# Reading a nanobody interface with a RelE/StbE family toxin

The target is a bacterial mRNA interferase toxin of the RelE/StbE family, part of a type II toxin-antitoxin system. The binder is a 125-residue nanobody.

Target sequence: MYTLSWSNGFRRGFKKATRKDPVLQEKIFSALEKLSREPFDPSLKAHKLHGKLIGLWACQVEYDCRIVFTFDKDPDSGKDLIVLVDIGKHDEVY

Starting nanobody: EVQLVESGGGLVQAGGSLRLFCAASGFTGNILLMAWLRQAPGKRREWVADINIFEFEYYADSVRDRFTISRDNAKNTVSLQMNSLKPEDTAIYFCAARPLSGSGALRDEDALKHWGQGTQVTVSS

Backbone model:
């Protein structure tokens, strides 16, 4: 099980994506639960990114919404982390 | 055991202010949403304000611009600053939490799996 952490970029993307879309907000929360529990669940379609985004992963919330994240470890507690890096439309986060 | 404990309620004159606090303990993971709801005698419980894990706030129209919710994710505490209080704000105020592992709709009381005992706020005219 992974503990979630997030960047300021993720917070801004979340606000933009959900500002007028409470249904999408719930879909994002559902994806975050899955990501925390089972990041390689087939429904997330998690995959590695390439090029300038090497070292990052993406998963799908819905058709036109992706979460960009990476794995890390908390140096103080040793807990496994998922660091949420960005979220947005398919064309905007790739 | 998960516990939510409210404090800060009391009696105040109309136009006055109060600050409510809620401390959450016993959670094993992220808390998705922390919320304040209130119930006046003989009325339905109503959603007052909430703040999600990313610290974005929601307010019911009746309290917008008068109440401010804030959250400390490290301590799992939430507070509600209530300004310009009116007699209509008189109610028992409940702190509630939606864990990340739950399911539900946005602003659905059934998704709030953990509830405090409530704290009384009384606003005299």
């Amino acid at each position: 099980m992974y503990t979630l952490s997030w960047s300021n970029g993720f917070r801004r993307g979340f606000k933009k994506a959900t500002r007028k879309d409470p249904v999408l907000q719930e879909k994002i929360f559902s994806a975050l639960e899955k990501l925390s529990r089972e990041p390689f669940d087939p429904s997330l379609k998690a995959h590695k990114l390439h090029g300038k985004l090497i070292g990052l992963w993406a998963c799908q919330v819905e058709y036109d919404c992706r979460i960009v994240f990476t794995f890390d470890k908390d140096p103080d507690s040793g807990k496994d982390l998922i660091v949420l890096v960005d979220i947005g439309k398919h064309d905007e986060v790739y | 055991e998960v516990q939510l404990v409210e404090s800060g309620g009391g009696l105040v004159q109309a136009g006055g202010s109060l600050r409510l606090f809620c401390a959450a303990s016993g959670f094993t993971g992220n808390i998705l949403l922390m919320a304040w709801l209130r119930q006046a005698p003989g009325k339905r419980r109503e959603w007052v304000a909430d703040i999600n894990i990313f610290e974005f706030e929601y307010y019911a129209d009746s309290v917008r611009d008068r109440f401010t919710i804030s959250r400390d994710n490290a301590k799992n505490t939430v507070s509600l600053q209530m300004n310009s209080l009116k007699p209509e704000d008189t109610a028992i105020y409940f702190c509630a939490a939606r864990p990340l592992s739950g399911s539900g709709a946005l602003r659905d009381e059934d998704a709030l799996k953990h509830w405090g005992q409530g704290t009384q706020v009384t606003v005299s005219s």

Numbering is sequential along each chain and follows no antibody scheme. The site on the target combines strand residues, including L4, W6 and L84, with helical residues, including F10, F14, F29 and L32. Alongside these nonpolar groups lie the charged R11, K15, E26 and E33.

Every structure and every change in binding described here is a computational prediction, untested by experiment. Each variant is compared with its parent, the best design up to that point.

## 1. E55Y

E55Y, in CDR2, is disfavored by the calculation. The parent's glutamate only grazes target R11, and the tyrosine variant cannot be placed reliably. Losing a negative charge near that arginine may matter, though so light a contact is thin evidence.

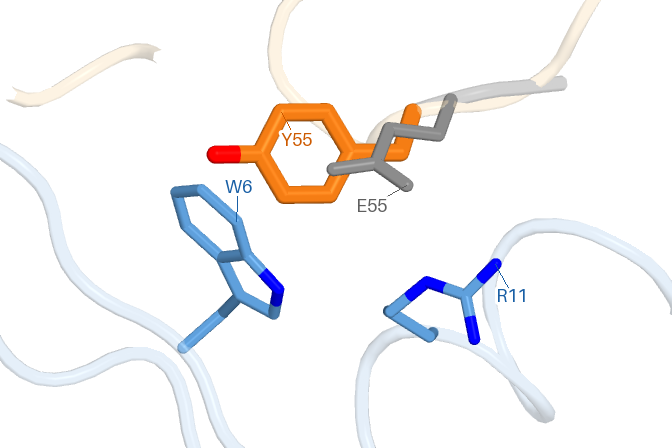
E55Y near target W6 and R11, with the old side chain in gray, the new one in orange and target residues in blue. Throughout, dashed lines are the polar contacts of just the one model drawn; the discussion ignores those that don't recur across predictions.

## 2. R98N

The calculation strongly disfavors R98N, in CDR3. The arginine forms a salt bridge with target E26, which a short, neutral asparagine cannot reproduce. The variant yields no trustworthy complex, so it is unclear whether the bridge or some other role of the arginine is the important loss.

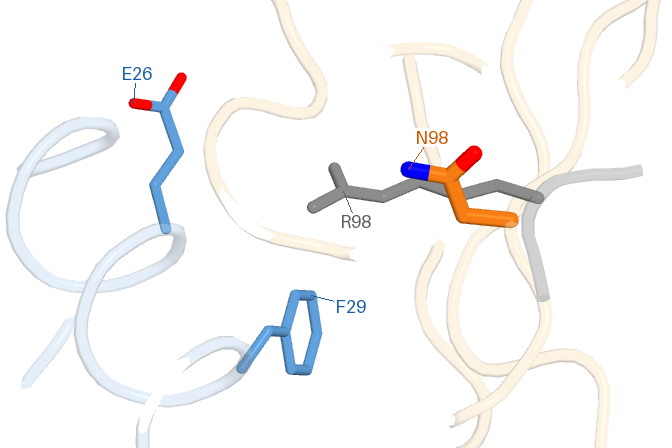
R98N with target E26 and F29.

## 3. L32V

The CDR1 substitution L32V is also heavily disfavored. Binder L32 rests against the ring of target F29. Valine is nonpolar too, but shorter and branched closer to the backbone, so it plausibly fails to reach the ring. Its actual placement is uncertain.

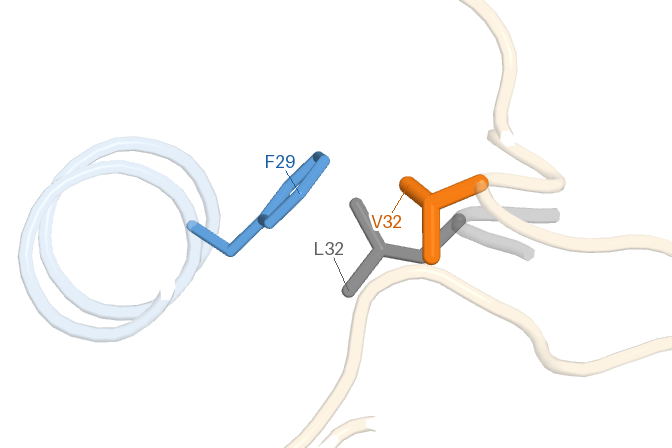
Binder substitution L32V beside target F29.

## 4. F54Y

F54Y adds just a hydroxyl to CDR2, yet the calculation disfavors it by a wide margin. F54 nests among target W6, F10, F14, L32 and L84, while a backbone hydrogen bond links it to R11. No dependable binding arrangement emerges for tyrosine. This greasy pocket probably offers the hydroxyl neither room nor a hydrogen-bonding partner.

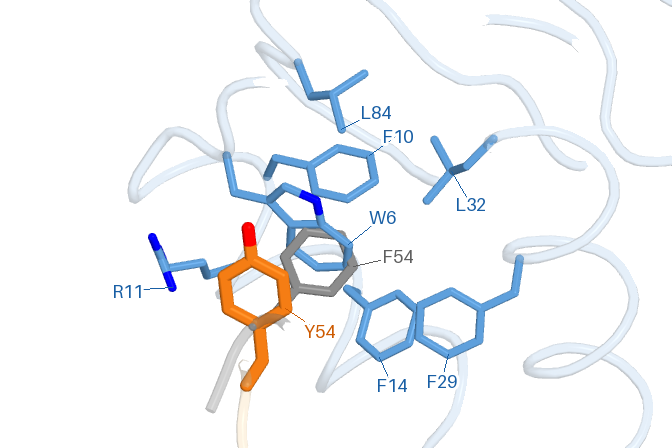
F54Y among target W6, F10, R11, F14, F29, L32 and L84.

## 5. I53M

I53M, in CDR2, is strongly favored by the calculation and becomes the parent. Isoleucine contacts target W6, whereas methionine also reaches L4 and F29. Binder F54 and L106 gain contact with target F29 as well, although the salt bridge from binder R98 to target E26 disappears. The longer, flexible side chain seems to let the nonpolar surfaces settle together well enough to outweigh that loss.

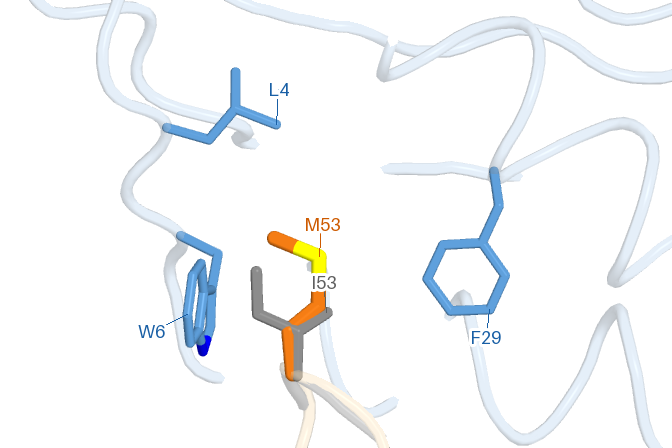
I53M with target L4, W6 and F29.

## 6. L100Q

Against this new parent, L100Q in CDR3 is sharply disfavored. The leucine lies against target F29, L32 and E33, while the glutamine variant has no well-defined fit. The likely difficulty is that an amide must give up water to enter a largely nonpolar patch.

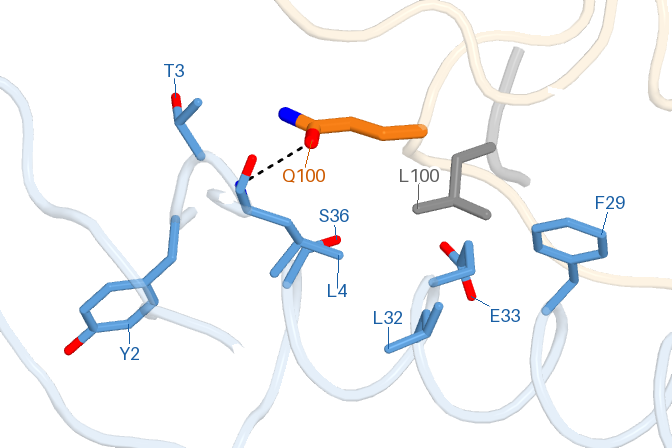
L100Q amid target Y2, T3, L4, F29, L32, E33 and S36.

## 7. G102R

The calculation heavily disfavors G102R. This CDR3 glycine merely brushes target E33, and the variant's position on the target is unresolved, so contacts do not explain the result. Arginine may be too bulky here, or the loop may need backbone angles that only glycine adopts easily.

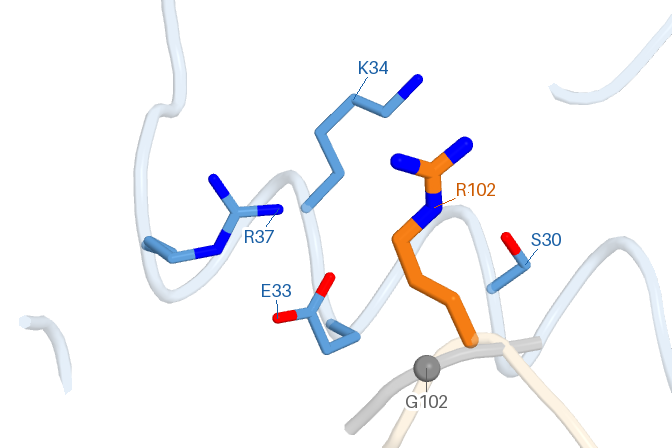
G102R near target S30, E33, K34 and R37.

## 8. A105N

A105N, in CDR3, is essentially neutral in the calculation and is not carried forward. Alanine and asparagine both make only glancing contact with target E26, as might be expected at the rim of an interface.

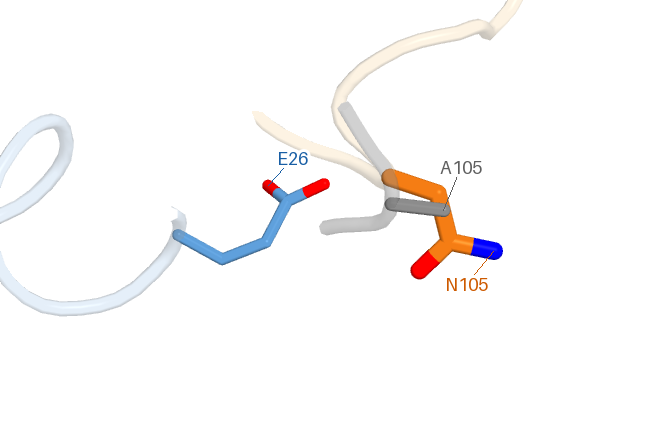
A105N beside target E26.

## 9. M53F

Back in CDR2, M53F is strongly disfavored. Methionine fits against target L4, W6 and F29, but the phenylalanine variant cannot be positioned with confidence. Since methionine outperforms both branched isoleucine and a rigid ring, shape and flexibility appear to matter more here than nonpolar bulk.

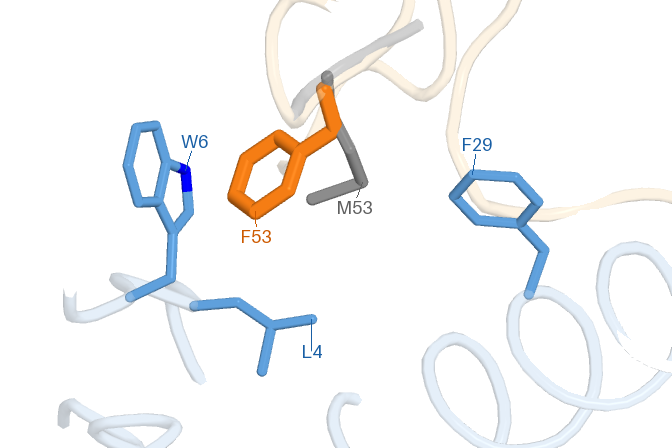
M53F with target L4, W6 and F29.

## 10. R98S

The calculation disfavors the CDR3 substitution R98S by a large margin. In this parent R98 has no persistent target contact, and the serine variant gives no reliable complex. A lost salt bridge therefore cannot account for both this result and R98N. The arginine may instead support the loop's shape or contribute through its overall charge.

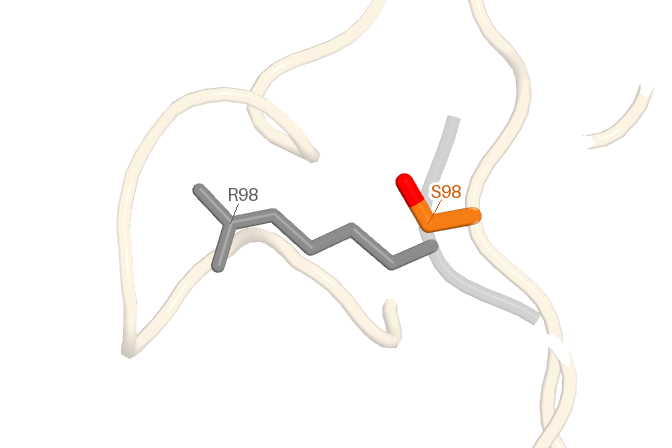
R98S, with the variant laid onto the parent's pose.

## 11. L106I

L106I, in CDR3, is favored by the calculation and joins I53M in the parent. Leucine contacts target Q25 and F29 and has a backbone hydrogen bond with E26. Isoleucine keeps F29 and leans against E26, giving up the hydrogen bond and, in this model, the Q25 contact. Moving the side chain's branch point may better match the helix surface.

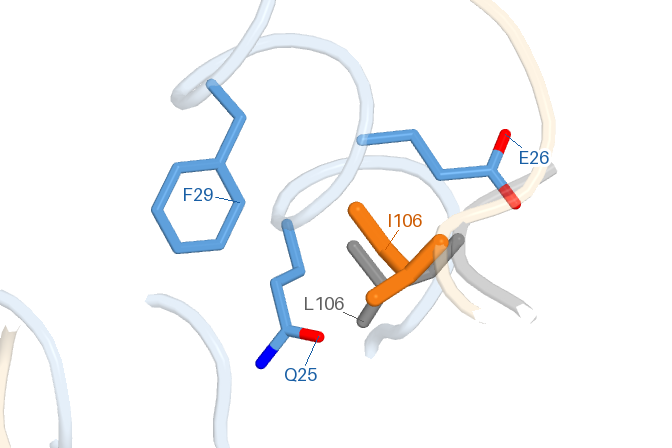
L106I with target Q25, E26 and F29.

## 12. S101K

S101K, also in CDR3, is disfavored. Both serine and lysine only skim target E33, and no salt bridge forms despite the opposite charges. The contacts leave the penalty unexplained.

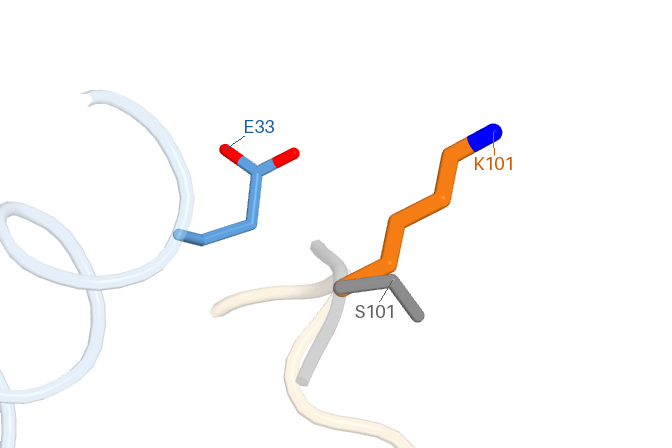
S101K beside target E33.

## 13. L100F

The calculation strongly disfavors L100F in CDR3. Leucine meets target F29, L32 and E33, and phenylalanine trades F29 for L4. Elsewhere, binder N30 loses a hydrogen bond to the backbone of target Y2. The larger ring may be nudging the neighboring interface out of place.

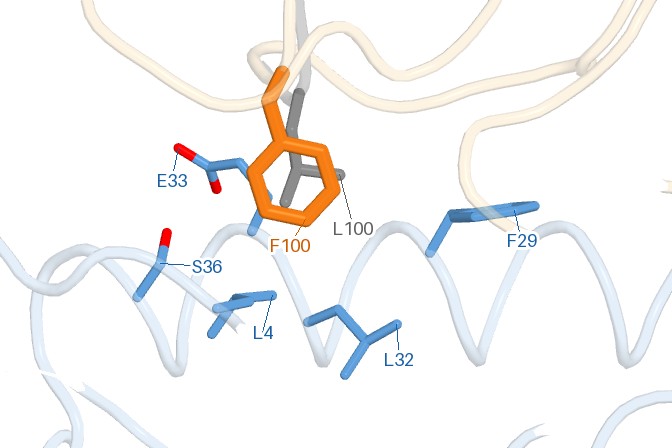
L100F among target L4, F29, L32, E33 and S36.

## 14. F56V

F56V, in CDR2, is favored and is carried forward with I53M/L106I. Phenylalanine lies along target R11, F14 and K15, and valine retains F14 and K15. Binder framework residue N73 gains contact with target W6.

Other interactions disappear: binder N30's hydrogen bond to the target Y2 backbone, binder F54's backbone hydrogen bond with target R11, and binder L100's contact with target F29. The smaller side chain may let the nanobody seat more comfortably, something a simple tally of contacts would miss.

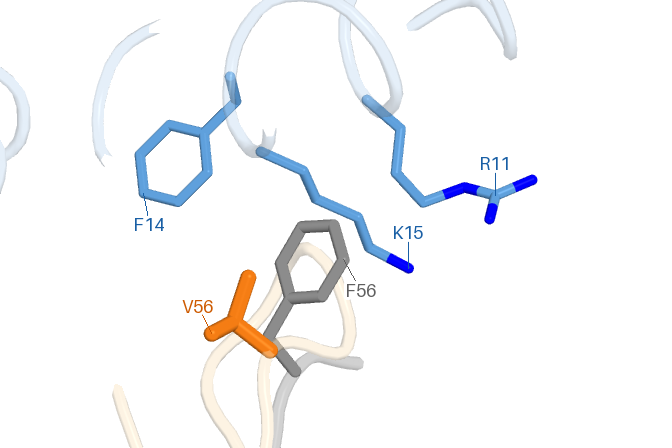
F56V with target R11, F14 and K15.

## 15. L100F

Repeated in the parent that carries V56, L100F is again disfavored by the calculation, though less severely. This time leucine and phenylalanine both contact target L4, L32 and E33, so a change of partners is not the explanation. Together, the two results suggest that the space suits leucine's shape better than a flat ring.

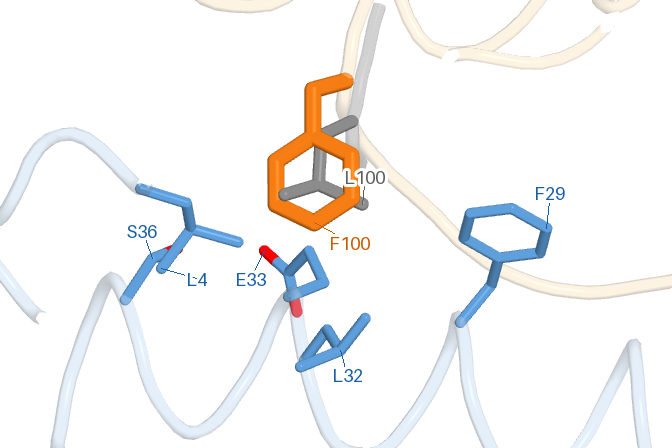
L100F in the V56 parent, with target L4, F29, L32, E33 and S36.

## 16. G104Y

The calculation disfavors G104Y in CDR3. Tyrosine, like glycine, hardly engages target E26, but its surroundings shift. Binder R98 regains its salt bridge with E26, binder I106 exchanges target Q25 and E26 for P22, and binder M53 loses target F29. The restored bridge apparently does not make up for the disturbed packing, which mirrors the trade seen with I53M.

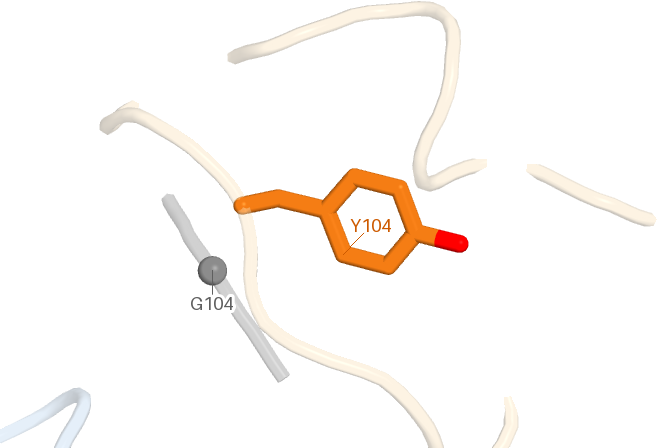
Close-up of the binder substitution G104Y.

## 17. V56T

V56T, in CDR2, is neither favored nor disfavored, so the parent keeps valine. Valine sits against target F14 and K15, while the similarly shaped threonine touches them only lightly. The position seems to tolerate some polarity in a compact side chain.

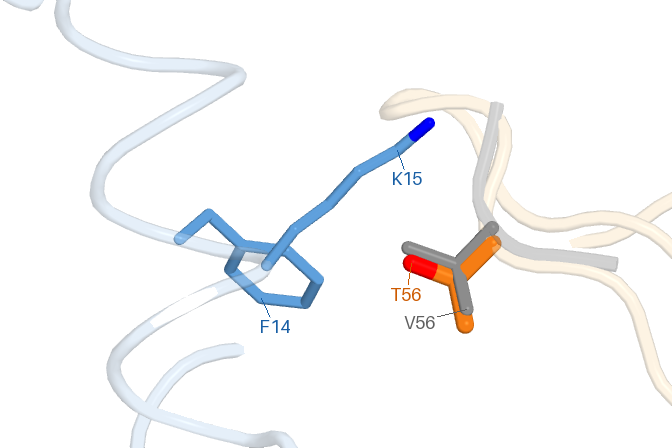
V56T beside target F14 and K15.

## The resulting design

The best design overall is I53M/F56V/L106I, which the calculation strongly favors over the start. Its interface is predicted with confidence.

Final sequence: EVQLVESGGGLVQAGGSLRLFCAASGFTGNILLMAWLRQAPGKRREWVADINMFEVEYYADSVRDRFTISRDNAKNTVSLQMNSLKPEDTAIYFCAARPLSGSGAIRDEDALKHWGQGTQVTVSS

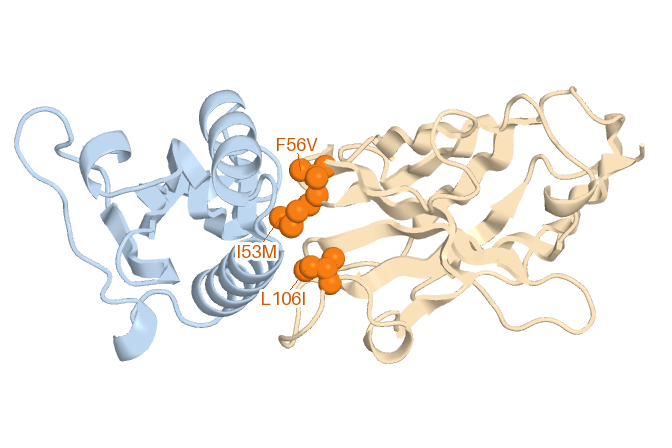
The whole final complex, with the target in pale blue, the binder in pale orange and the side chains that differ from the start as orange spheres.

## What this target wants from a binder

The predictions favor closely fitted nonpolar side chains around target W6 and F29. In CDR2, binder F54 fills the pocket lined by target W6, F10, F14, F29, L32 and L84, and a flexible methionine at 53 spans W6 and F29. At binder position 56, next to target F14 and K15, a compact valine or threonine is preferred.

The other loops complete the surface. The predictions favor leucine at binder position 32 against target F29, leucine at 100 against target L4, L32 and E33, and isoleucine at 106 along target Q25, E26 and F29. Binder N30 hydrogen-bonds to the target L4 backbone, and binder N52 and N73 meet target F29 and W6 respectively, but no variant tests these asparagines.

The predictions argue against adding polar groups at binder positions 54 and 100, placing rings at 53 and 100, or shortening 32. They also favor keeping binder E55, R98, S101, G102 and G104 over the replacements tried, even though these residues make little direct contact. A residue that looks idle at the interface is not necessarily free to change.